# Nanobody Changes Against a BrnT Family Toxin

The target is a BrnT family toxin from Pseudomonadota.

Target sequence: MLIDFDPAKDRVNQAKHGISLAAAESFEWDCAVIDPDTRFEYAEERFQGLGLIGNRVHMVVFTVRGDSIRIISLRKANKREEKRYADQT

Starting nanobody, numbered sequentially along the chain: QVQLQESGGGLVQPGGSLRLSCAASGFTVSTSTMSWVRQAPGEGREWVSFIFGRHGTTYYADSVKGRFTIARDNVKNTLYLLMDSLKSDDTAVYYCAKTKFGLSEDAYDYWGQGTQVTVSS

In silico complex, binder last:
Amino acid sequence: MLIDFDPAKDRVNQAKHGISLAAAESFEWDCAVIDPDTRFEYAEERFQGLGLIGNRVHMVVFTVRGDSIRIISLRKANKREEKRYADQT
Amino acid sequence: QVQLQESGGGLVQPGGSLRLSCAASGFTVSTSTMSWVRQAPGEGREWVSFIFGRHGTTYYADSVKGRFTIARDNVKNTLYLLMDSLKSDDTAVYYCAKTKFGLSEDAYDYWGQGTQVTVSS
């Protein structure tokens, strides 16, 4: 999957979370817990992924466009999300 | 070392069904992100479906959603594409691929040789 992102979203993510969306390249996709994001009716289907970057669980929100993944946001997981990742892996 | 071998293609009438198989060696299908990709004559590559890594979340192109099902058999180390309600637009060579994630344009580590699916009356 080719990873891309909107530079404007990347700037927002860095300001908000201190993390560049480019860090999704180091996200462990094969070991991630991935679920559809159904919180809203989005124009494109969105997904939430819980997975490791280094030794920390992260939450990634993304869309799939053919064989490309567009990263919308990326942050460290909270304690509840870390437990969810641990319980499901 | 890594090998992917597709099979199960053939000639089928519109509305028909096929099951494609992709036997893998050199890696474990059940912990890898795997894709089906097709290419019609004279056209570019079209992604069809993938299954995410160990968790196994699936996703489908809009053109096949509701008609195709991606699945895997961990014992046989095999990926499947179950195709129902086939249409002439589904005529293509179908490839299975081991998917990689990166900022480069190459989205796939390894490809199979392909299997021909022909939907014709």
């Amino acid at each position: 999957m080719l990873i891309d992102f909107d530079p404007a979203k990347d700037r927002v993510n860095q300001a908000k979370h201190g993390i560049s969306l480019a860090a999704a390249e180091s996200f462990e996709w094969d070991c991630a817990v991935i679920d559809p994001d159904t919180r809203f009716e989005y124009a494109e289907e969105r997904f939430q992924g819980l997975g490791l970057i280094g030794n920390r669980v992260h939450m990634v929100v993304f869309t799939v466009r053919g064989d490309s993944i567009r990263i919308i946001s990326l942050r460290k997981a909270n304690k509840r999300e870390e437990k969810r990742y641990a319980d499901q892996t | 070392q890594v090998q992917l071998q597709e099979s199960g293609g053939g000639l089928v009438q519109p509305g028909g069904s096929l099951r494609l198989s992709c036997a893998a060696s050199g890696f474990t299908v059940s912990t890898s992100t795997m894709s089906w990709v097709r290419q019609a004559p004279g056209e570019g590559r079209e992604w069809v479906s993938f299954i995410f890594g160990r968790h196994g979340t699936t996703y489908y192109a809009d053109s096949v959603k509701g008609r195709f099902t991606i699945a895997r058999d961990n014992v046989k180390n095999t990926l499947y594409l179950l195709m129902d309600s086939l249409k002439s637009d589904d005529t293509a060579v179908y490839y299975c691929a081991k998917t990689k994630f990166g900022l480069s344009e190459d989205a796939y580590d390894y490809w199979g040789q392909g299997t021909q699916v022909t939907v014709s009356s």

Every structure and binding outcome here is predicted by computation, and none is measured.

## F52W and L103N

Q: The binder's Phe52, in CDR2, rests against target Ile34, Phe62 and Ile69. Its CDR3 residue Leu103 contacts target Ile3 and Glu25. What happens with tryptophan and asparagine in their places?

A: The pair is predicted to be neutral and is not kept. Trp52 also reaches target Met1 and Trp29, while Asn103 hydrogen-bonds to Glu25 but loses Ile3. The effects may cancel, or both may be small.

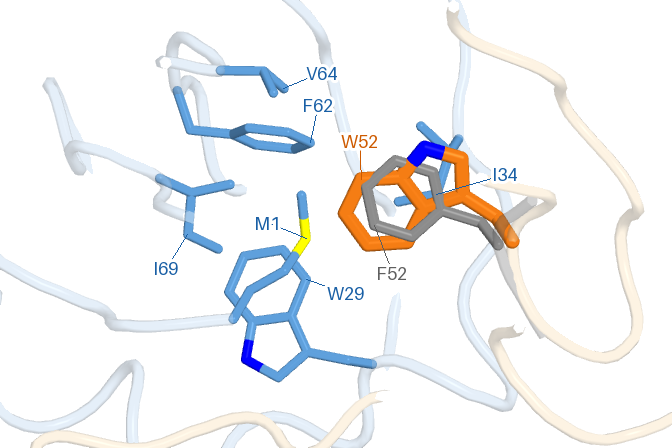
F52W, with the old side chain gray, the new one orange, and target residues including Met1, Trp29 and Ile34 blue. Here and below, any dashes link polar atoms that lie close in one sampled model; a bond that most other predictions lack is treated as absent in the text.

## S32A

Q: Ser32, in the binder's CDR1, only grazes target Asp30. Does removing its hydroxyl matter?

A: Computed binding holds steady, and the starting design stays. Alanine grazes Asp30 too, suggesting that the hydroxyl contributes little.

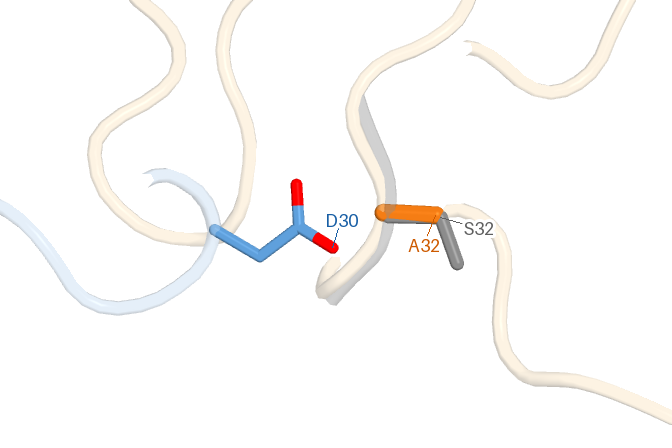
S32A beside target Asp30.

## S32Y

Q: What if the same serine, at the edge of target Asp30, becomes tyrosine?

A: This is a predicted gain, and the variant becomes the best design so far. Tyr32 lies against Asp30, so a longer side chain may cover surface that serine scarcely reaches.

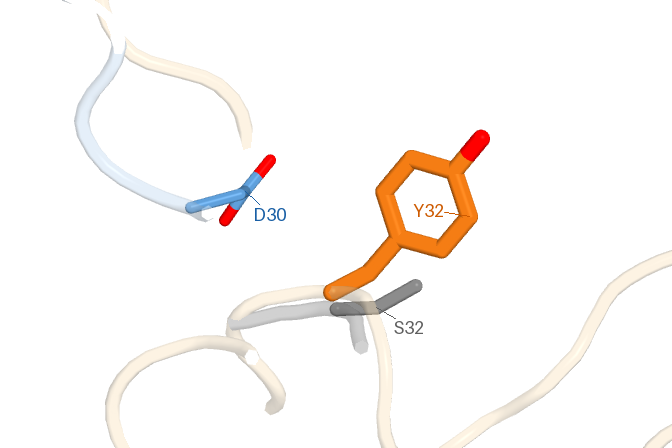
S32Y beside target Asp30.

## F101R

Q: Phe101, in CDR3, sits among target Met1, Trp29 and Ile69. How does arginine fare there?

A: Computed binding goes down sharply, so Phe101 stays. The variant cannot be placed reliably on the target, leaving its contacts unknown. The likely cost is burying a charge among nonpolar side chains.

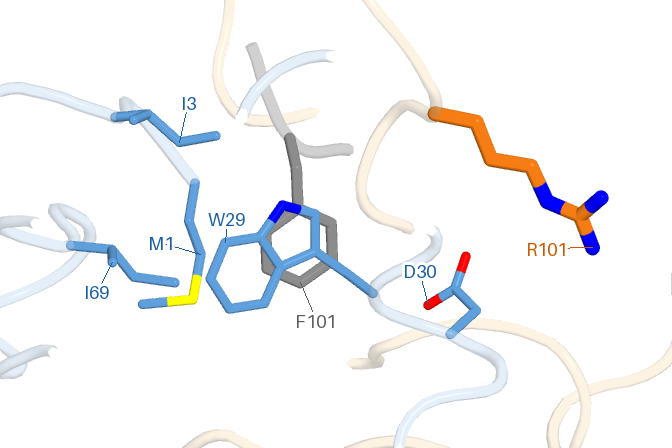
F101R laid onto the earlier design's pose, near target Met1, Trp29 and Ile69.

## T33H

Q: Thr33, in CDR1, hydrogen-bonds to target Asp30 through both backbone and side chain. What does histidine do here?

A: It is predicted to be strongly deleterious and is dropped. No dependable binding arrangement emerges. Histidine can form hydrogen bonds, but its ring probably cannot match the close fit of threonine's hydroxyl.

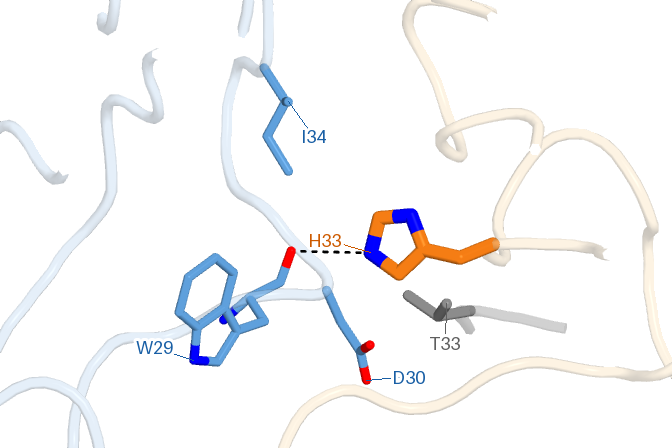
T33H with target Trp29, Asp30 and Ile34.

## T33R

Q: Thr33's hydrogen-bond partner, target Asp30, is negatively charged. What follows if the binder offers it a positive arginine?

A: A large predicted loss follows, again without a trustworthy model of the complex, and Thr33 remains. Both replacements suggest that size and bond geometry matter more here than opposite charge.

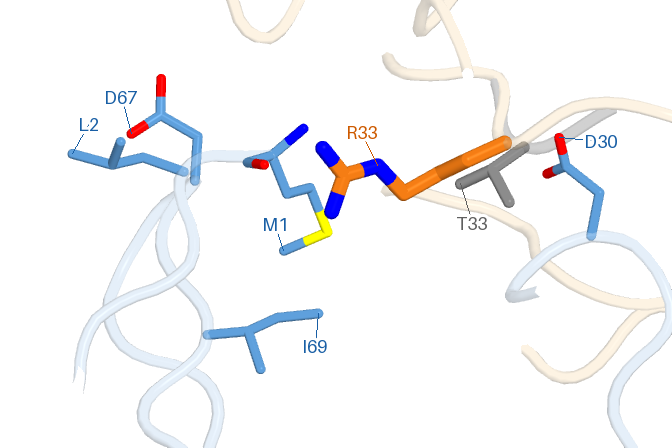
T33R laid onto the earlier design's pose, with target Met1, Asp30 and Asp67.

## T99W

Q: Thr99, in CDR3, touches target Met1. What is the effect of tryptophan's broad ring?

A: The variant is expected to be a much weaker binder and is set aside. Its placement is too uncertain to reveal contacts, though there may simply be no room for so large a ring beside Met1.

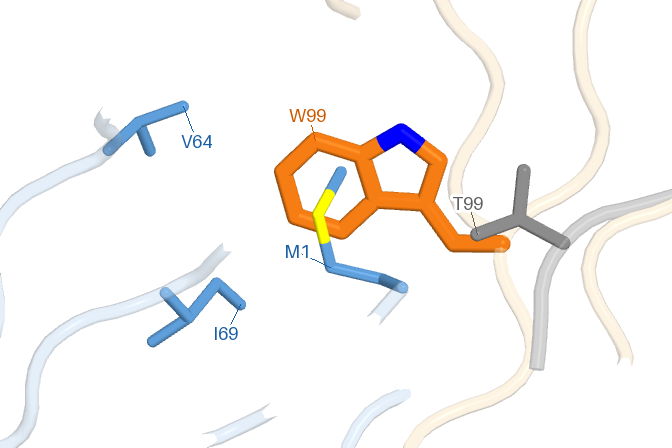
T99W with target Met1, Val64 and Ile69.

## E105G

Q: Glu105, in CDR3, just brushes target Leu2. What happens when its side chain is removed?

A: Computed binding goes up, and E105G is carried forward. Gly105 still only brushes Leu2, but binder Leu103 now meets target Ala22, and binder Ala107 meets target Asp67. Shedding a negative charge near an acidic target surface may help, or the loop may settle differently.

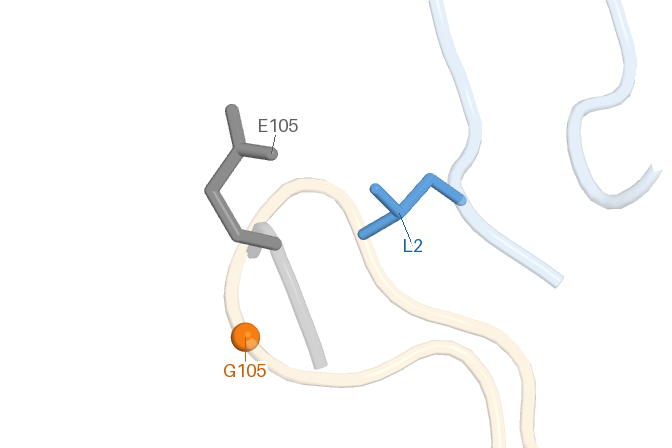
E105G beside target Leu2.

## S104N and Y108S

Q: In CDR3, Ser104 lightly touches target Leu2, while Tyr108 leans on target Asp67 and hydrogen-bonds to it. How do asparagine at 104 and serine at 108 compare?

A: Together they are predicted to be beneficial, and both join the best design so far. Asn104 grazes target Glu25, and Ser108 has no lasting target contact.

The binder's framework Trp47 gains contact with target Met1 and trades packing on target Gly66 for a backbone hydrogen bond. Binder Tyr32 renews its contact with target Asp30, while Thr99 and Leu103 lose target Met1 and Ala22, respectively. A small shift in seating may explain the gain, but neither change can be credited alone.

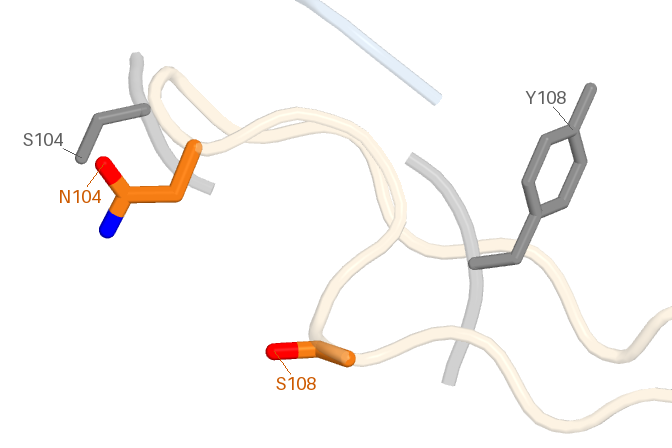
Y108S and S104N, with the old binder laid onto the new pose.

## F52W and G53Y

Q: In CDR2, Phe52 now contacts target Ile34 and Phe62, and Gly53 skims target Asp30. What comes of enlarging both?

A: The predicted loss is large, and neither change is kept. Trp52 retains the same partners, Tyr53 meets target Cys31, and binder Arg54 and His55 add contacts. However, binder Tyr32 and Thr33 lose their hold on Asp30, including both hydrogen bonds. Bulk at 53 may displace them, although this pair does not isolate the cause.

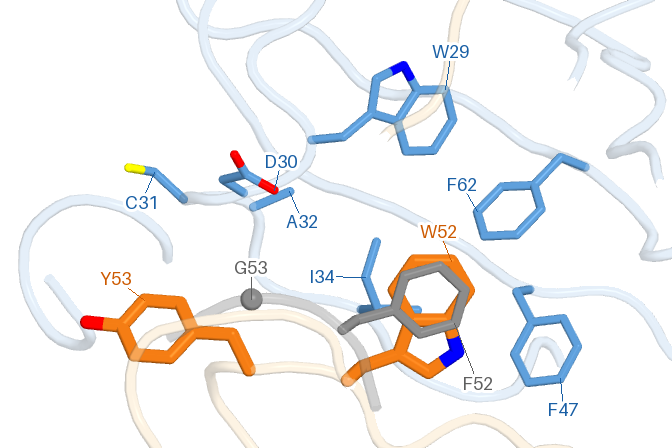
F52W and G53Y with target Asp30, Cys31, Ile34 and Phe62.

## F101I

Q: The binder's Phe101 now nestles among target Met1, Ile3, Trp29 and Ile69. How does isoleucine, also hydrophobic, compare?

A: Computed binding goes down, so phenylalanine stays. Ile101 keeps the other partners but loses Met1. Also gone are binder Tyr32's contact with target Asp30 and the backbone hydrogen bonds from binder Trp47 and Leu103 to target Gly66 and Glu25. The site seems to need the ring's size and shape as well as its hydrophobicity.

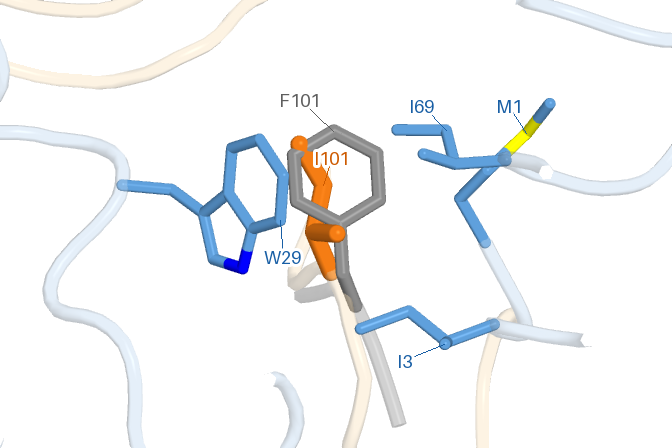
F101I among target Met1, Ile3, Trp29 and Ile69.

## G53K

Q: The binder's Gly53 scarcely reaches target Asp30. What does a lysine do beside that acid?

A: It is predicted to be strongly deleterious, and glycine is retained. Lys53 contacts target Asp30 and Cys31 and hydrogen-bonds to Asp30's backbone, while its CDR2 neighbours gain contacts too. Yet binder Tyr32 and Thr33 again let go of Asp30. A large side chain at 53 apparently displaces interactions worth more than those it adds.

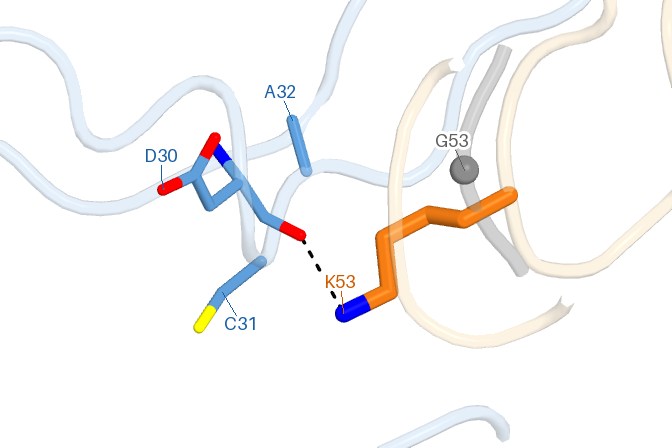
G53K near target Asp30, Cys31 and Ala32, with the old binder laid onto the new pose.

## G105H

Q: Gly105, in CDR3, makes glancing contact with target Met1 and Leu2. What if it becomes histidine?

A: The change is predicted to be neutral, and Gly105 stays. His105 brushes the same residues plus target Glu25. Contacts shuffle elsewhere: for example, binder Asn104 gains a backbone hydrogen bond with target Ile3, while binder Trp47 loses its bond with target Gly66. The earlier gain at 105 therefore seems to owe more to losing glutamate than to glycine's flexibility.

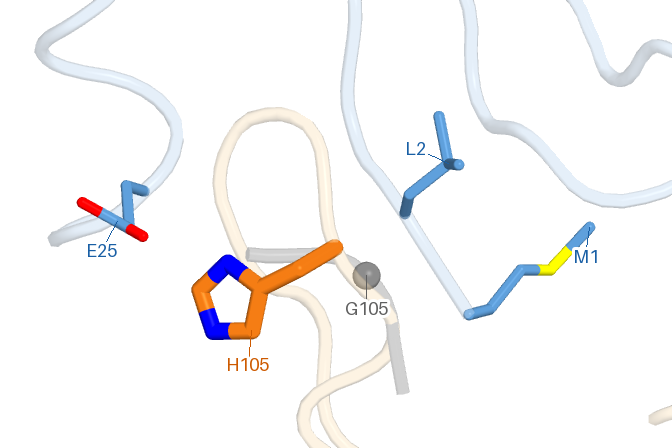
G105H with target Met1, Leu2 and Glu25.

## K100N

Q: Lys100, in CDR3, shares a backbone hydrogen bond with target Met1. Does a shorter, uncharged asparagine make a difference?

A: Computed binding is about the same, and the change is not adopted. Asn100 makes the same main-chain bond, which probably explains why the side chain matters little.

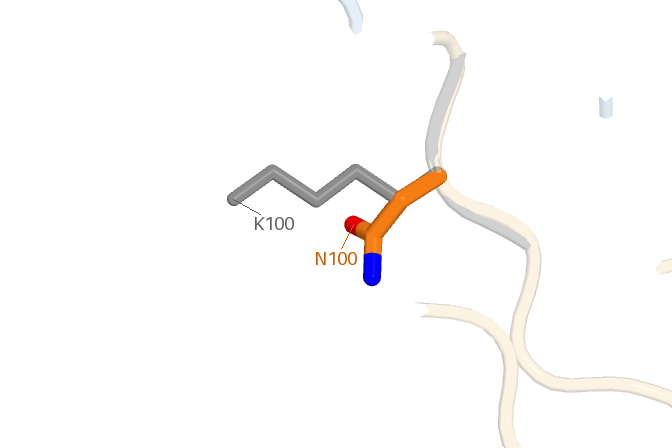
K100N in close-up.

## Y32A and T57I

Q: The binder's Tyr32 lies against target Asp30. Its CDR2 residue Thr57 touches target Ile34 and hydrogen-bonds to that residue's backbone. What do alanine at 32 and isoleucine at 57 bring?

A: This variant is expected to be a weaker binder and is left behind. Ala32 hardly reaches Asp30, and Ile57 contacts target Ile34 and Pro36 but lacks the hydroxyl for the hydrogen bond. Either loss, or both, could be responsible.

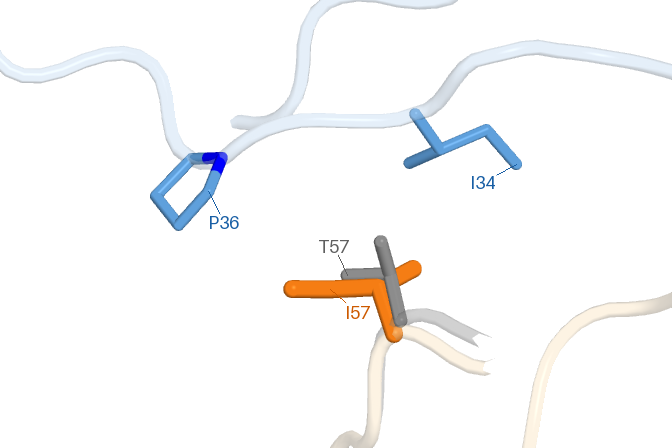
T57I with target Ile34 and Pro36.

## Y32R

Q: What if the binder's Tyr32, resting on target Asp30, becomes arginine?

A: The prediction is neutral, so tyrosine stays. Arg32 only grazes Asp30 and forms no salt bridge. The contacts do not explain why it matches tyrosine.

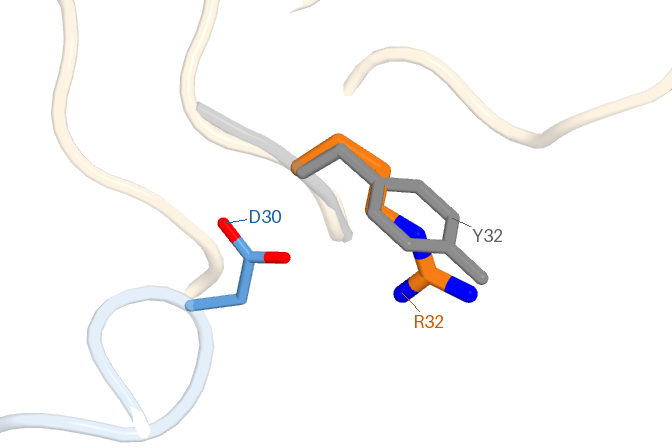
Y32R beside target Asp30.

## The final design and what the target wants

The best design overall carries S32Y, S104N, E105G and Y108S. It is expected to be a much stronger binder than the starting nanobody, and its interface is modelled with confidence.

Final sequence: QVQLQESGGGLVQPGGSLRLSCAASGFTVSTYTMSWVRQAPGEGREWVSFIFGRHGTTYYADSVKGRFTIARDNVKNTLYLLMDSLKSDDTAVYYCAKTKFGLNGDASDYWGQGTQVTVSS

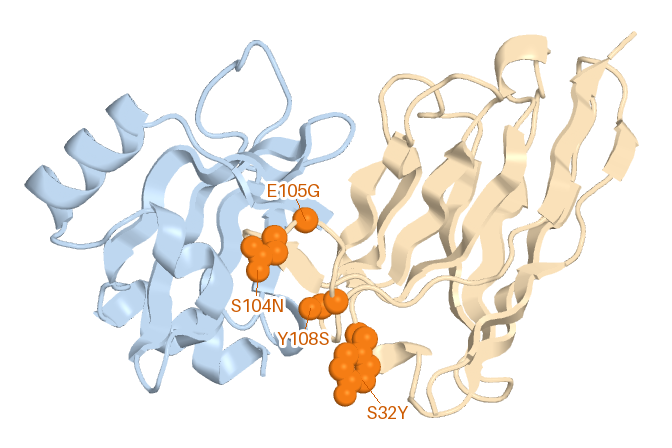
The final complex, with the target pale blue, the binder pale orange, and side chains that differ from the start as orange spheres.

The predictions favor a CDR3 whose backbone, at 100 and 102, pairs with the target's N-terminal strand, with an aromatic Phe101 filling the patch formed by target Met1, Ile3, Trp29 and Ile69. They also favor a compact Thr33 hydrogen-bonded to target Asp30, with glycine at 53 leaving it room. In CDR2, aromatic Phe50, Phe52 and Tyr59 cover nonpolar target surface, while His55 and Thr57 bond to the backbone of target Ile34, though none of these is tested alone.

The edges are more tolerant. Binder position 32 does best with a long side chain, tyrosine or arginine, and 105 with glycine or histidine in place of glutamate. Asn104 and Ser108 are favored as a pair.

The predictions argue against bulk at binder positions 33, 53 and 99, against arginine or isoleucine at 101, and against combining Ala32 with Ile57. Adding a positive charge near target Asp30 brings no predicted gain at any position tried.